The target is the serine/threonine-protein kinase BtrW from Alphaproteobacteria.

Target sequence: MADSIRLDCIATESDVRDLLIDLRARLLAATLSVEDCGTIEIALAEALNNIVEHAFPSDAPGRIALRLHLSPARLRCELRDQGTALPGLAPPDSSLPELTGPPETLPEGGFGWSLIRTLTERLHYERHDGENRLTLEFNLRPS

Starting antibody Fv, numbered sequentially along each chain: VH: QVQLVQSGAEVKKPGASVKVSCKAFGYTFTRYYIHWVRQAPGQGLEWVGWINPASGFANYAQKFQGRVTMTRDTSISTAYMELSRLRSDDTAVYYCARLDKKRTSFDIWGQGTMVTVSS VL: DIQMTQSPSSVSASVGDRVTIACRASESIKNYLNWYQQRPGKAPQLLIYAASNLHSGVPSRFSGSGSGTDFTLTINSLQPEDFATYYCQQLDPLKSTFGGGTKLEIK

The structures and shifts in binding described here are predictions, not measurements.

## Mutant 1

Problem: Heavy-chain Y33 hydrogen-bonds to target E46 and rests on F111 and L115, while light-chain P93 meets target F111, S114 and L115. What do heavy-chain Y33F and light-chain P93V do together?

Solution: This mutant is expected to be a far weaker binder than the start, which stays. It cannot be placed reliably on the target, so contacts cannot show which change is responsible.

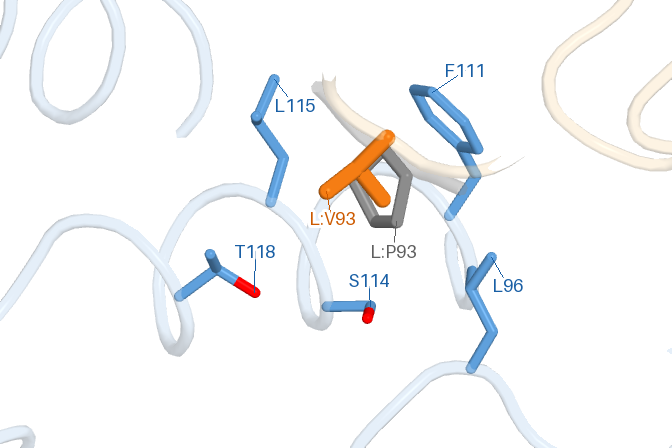
Light-chain P93V, with the old side chain in gray, the new in orange, and target residues including F111, S114 and L115 in blue. Dashes in these pictures mark polar contacts in a single prediction; the text counts only contacts that most of the models share.

## Mutant 2

Problem: Heavy-chain F57, in CDR-H2, lies against target E41, I42 and A45. How does F57L fare?

Solution: A stronger binder is expected, making this the best design so far. Leucine keeps target E41 and I42 but gives up A45. A smaller, flexible side chain may fit this helix more comfortably than a ring.

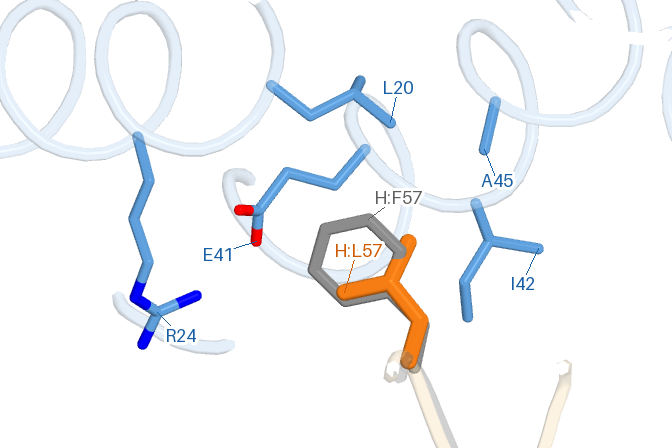
Heavy-chain F57L beside target E41, I42 and A45.

## Mutant 3

Problem: Heavy-chain P53 has no lasting target contact. Light-chain Y32 touches target L96, P97 and L99 and hydrogen-bonds to the P97 backbone. What follows from heavy-chain P53S with light-chain Y32N?

Solution: The pair is expected to give a stronger binder, and both changes carry forward. Neither new residue touches the target steadily here. Elsewhere, heavy-chain R31 reaches target E53, heavy-chain W50 reaches target L115, and heavy-chain K101 bonds backbone to backbone with target F111, while heavy-chain R103 leaves target P103. The loops may settle differently, though neither change can take sole credit.

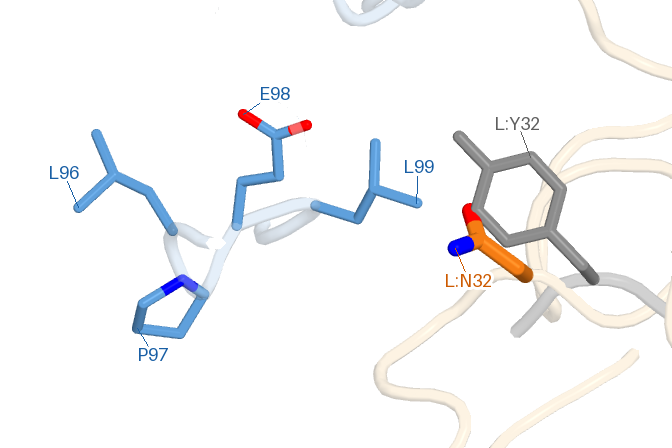
Light-chain Y32N near target L96, P97 and L99.

## Mutant 4

Problem: Light-chain P93, in CDR-L3, sits against target F111, S114 and L115. What does the polar change P93Q bring?

Solution: We expect a much weaker binder than the best design so far. Glutamine keeps those neighbors and hydrogen-bonds to target S114 and T118, but target F111 loses its backbone bond to heavy-chain K101 and its contact with light-chain L91. Proline's compact, rigid ring probably supports the surrounding fit.

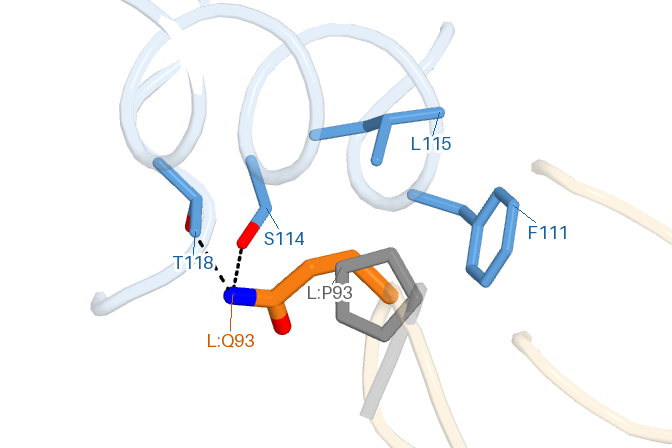
Light-chain P93Q with target F111, S114, L115 and T118.

## Mutant 5

Problem: Heavy-chain K102 grazes target L106, E108, G109 and G110, and light-chain N31 brushes target L99. What happens with heavy-chain K102S plus light-chain N31H?

Solution: The result is expected to be a far weaker binder, and neither change stays. No dependable binding arrangement emerges. Losing a positive charge near target E108 might matter, but the cause is unresolved.

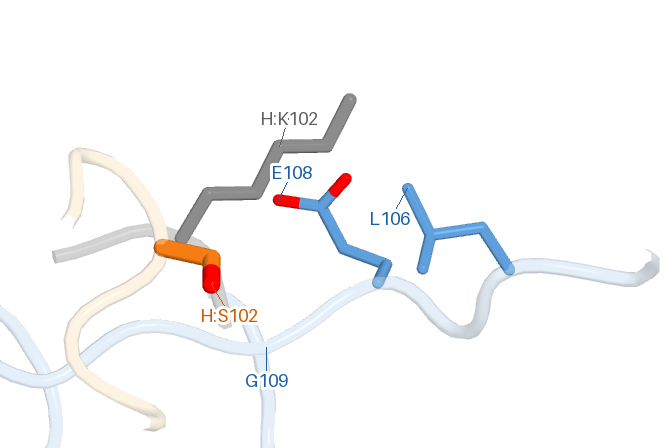
Heavy-chain K102S, overlaid on the earlier design's pose, near target L106, E108 and G109.

## Mutant 6

Problem: Heavy-chain T104, in CDR-H3, touches target F111, whereas light-chain S52 has no regular partner. How do heavy-chain T104I and light-chain S52N affect binding?

Solution: Predicted binding is about the same, so the best design so far stands. Isoleucine still meets target F111, and the new asparagine stays unengaged. Target E46 trades a salt bridge with heavy-chain K101 for a hydrogen bond with heavy-chain N52, perhaps an even exchange.

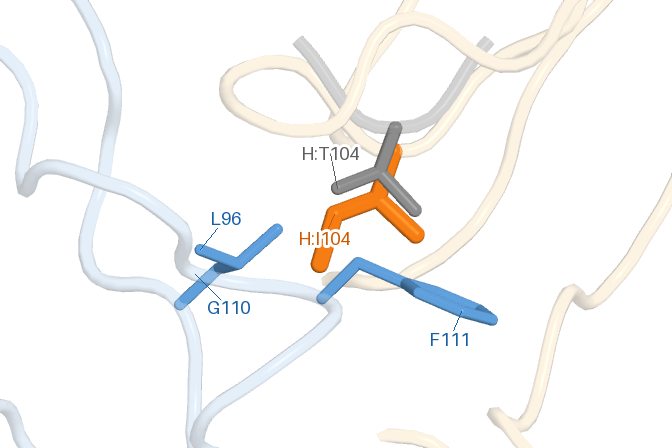
Heavy-chain T104I beside target G110 and F111.

## Mutant 7

Problem: Heavy-chain A54, in CDR-H2, only just reaches target R17 and N49. What comes of the bulkier A54F?

Solution: It is expected to be a stronger binder and becomes the best design so far. The ring lies against target E13, V16, R17 and N49, probably burying surface that alanine leaves open, including the nonpolar stems of charged side chains.

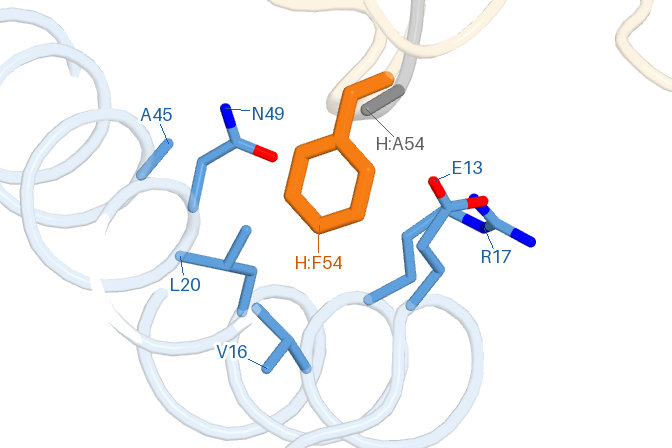
Heavy-chain A54F among target E13, V16, R17 and N49.

## Mutant 8

Problem: Heavy-chain F54 now covers target E13, V16, R17 and N49. What does adding a hydroxyl through F54Y do?

Solution: A weaker binder is expected, so phenylalanine remains. Tyrosine hydrogen-bonds to the target E13 backbone and keeps E13, V16 and N49 but loses R17, while heavy-chain H35 gains target F111. The new bond may not repay the cost of stripping water from the hydroxyl and repositioning the ring.

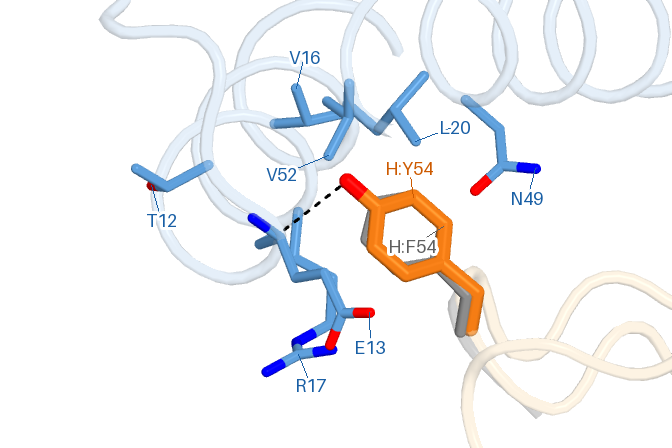
Heavy-chain F54Y with target E13, V16, R17 and N49.

## Mutant 9

Problem: Light-chain K30, in CDR-L1, lightly touches target S95. What is the effect of reversing its charge with K30E?

Solution: This mutant is expected to bind about as well as the best design so far and is not kept. Glutamate hydrogen-bonds to target S95, while light-chain L91 leaves target F111. The bond may simply replace one with water.

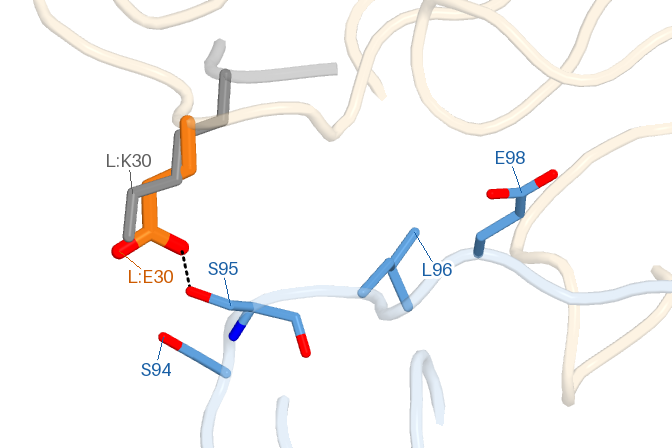
Light-chain K30E near target S95 and L96.

## Mutant 10

Problem: Heavy-chain S55 skims target L20 and A45, and heavy-chain L99 leans on target F111. Where do S55R and L99V together lead?

Solution: They are expected to make a much weaker binder, with no trustworthy placement, and both are dropped. Arginine could crowd a nonpolar patch, or valine could fall short of target F111, but the two effects cannot be separated.

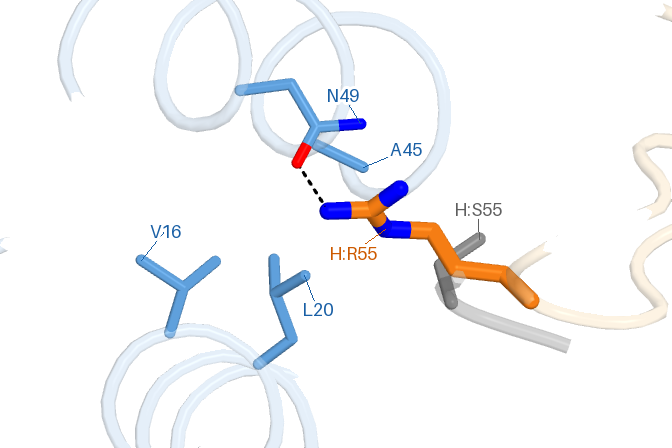
Heavy-chain S55R near target L20, A45 and N49.

## Mutant 11

Problem: Heavy-chain K102 rests on target L106, and light-chain L94 on target L115, T118 and L119. What about heavy-chain K102M with light-chain L94W?

Solution: Far weaker binding is predicted, leaving the best design so far in place. The modelled complex is too uncertain to interpret. Tryptophan may be too large for this helix face, though the lost lysine could also contribute.

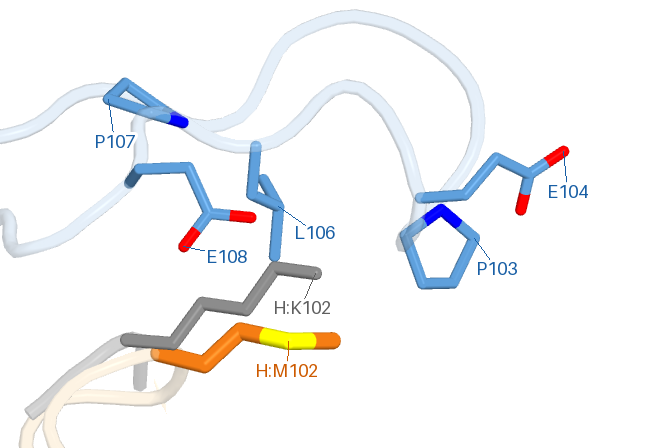
Heavy-chain K102M, overlaid on the earlier design's pose, near target E104, L106 and E108.

## Mutant 12

Problem: Heavy-chain Y33, in CDR-H1, hydrogen-bonds to target E46 and contacts F111 and L115. What does Y33F do alone?

Solution: A comparable binder is expected, and tyrosine stays. Phenylalanine touches the same residues without the hydrogen bond, suggesting that the ring matters most. This points toward light-chain P93V as the trouble in mutant 1, although the background differs.

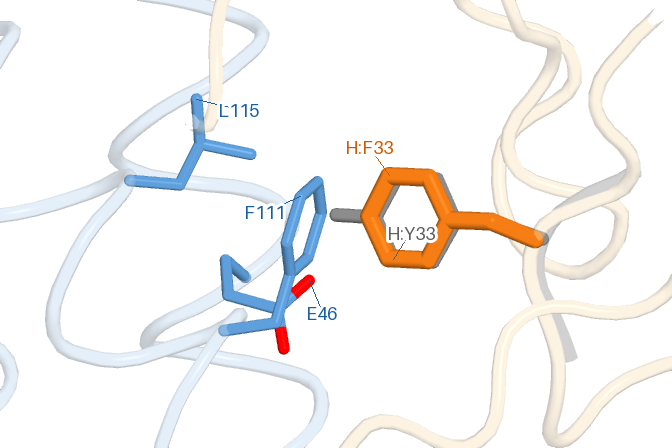
Heavy-chain Y33F beside target E46, F111 and L115.

## Mutant 13

Problem: Heavy-chain K102 contacts target L106, and light-chain L91 contacts target F111. How does heavy-chain K102E with light-chain L91A compare?

Solution: This is expected to be a far weaker binder and is set aside. The antibody shifts, with glutamate bonding to the target G112 backbone and, through its own backbone, to target S114. Alanine makes no lasting contact. Heavy-chain T28 and R31 gain bonds to target E108 and E53, respectively, but heavy-chain T30 loses target E13, and heavy-chain Y33 and W50 leave target F111. The lost aromatic packing probably outweighs the polar gains.

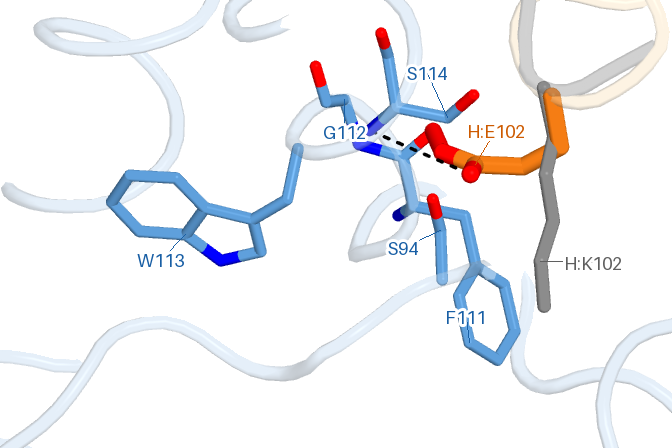
Heavy-chain K102E, with the old binder overlaid on the new pose, near target F111, G112 and S114.

## Mutant 14

Problem: Light-chain N31, in CDR-L1, now has no consistent target partner. What does the nonpolar change N31L do?

Solution: Expected binding is essentially unchanged, so asparagine stays. Leucine finds no partner either, which likely explains the result. Heavy-chain K102 leaves target L106 and light-chain L91 leaves target F111, at little apparent cost.

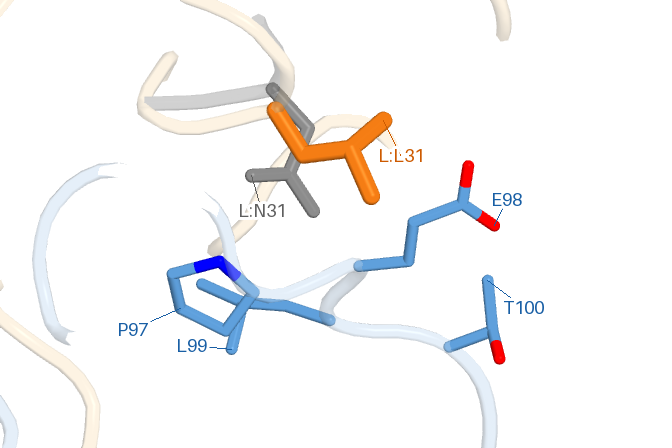
Light-chain N31L near target E98 and L99.

## What the predictions favor

The overall best is mutant 7, carrying heavy-chain P53S, A54F and F57L with light-chain Y32N. It is expected to be a far stronger binder than the start, and its interface is modelled with confidence.

Final sequence: VH: QVQLVQSGAEVKKPGASVKVSCKAFGYTFTRYYIHWVRQAPGQGLEWVGWINSFSGLANYAQKFQGRVTMTRDTSISTAYMELSRLRSDDTAVYYCARLDKKRTSFDIWGQGTMVTVSS VL: DIQMTQSPSSVSASVGDRVTIACRASESIKNNLNWYQQRPGKAPQLLIYAASNLHSGVPSRFSGSGSGTDFTLTINSLQPEDFATYYCQQLDPLKSTFGGGTKLEIK

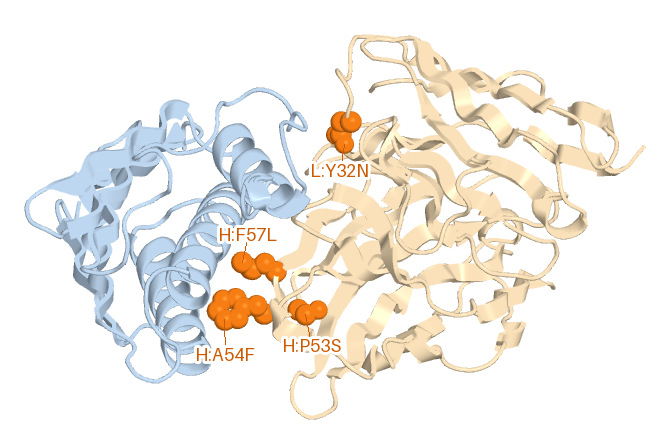
The final complex, with the target pale blue, the binder pale orange and side chains that differ from the start as orange spheres.

The predictions favor a largely nonpolar cradle around target F111 and L115, built from rings at heavy-chain 33 and 50, leucines at heavy-chain 99 and light-chain 94, and proline at light-chain 93. Heavy-chain K101 adds a backbone bond to target F111 and a salt bridge to E46. In CDR-H2, they prefer phenylalanine to alanine or tyrosine at heavy-chain 54, against target V16 and R17, and leucine to phenylalanine at heavy-chain 57, against target E41 and I42. Heavy-chain S53 and light-chain N32, which touches target L96 in the final model, are supported only as a pair.

The models argue against replacing light-chain P93 or trading packing for extra hydrogen bonds. They also suggest keeping lysine at heavy-chain 102 and avoiding bulk at heavy-chain 55 and light-chain 94, although that evidence comes only from paired changes.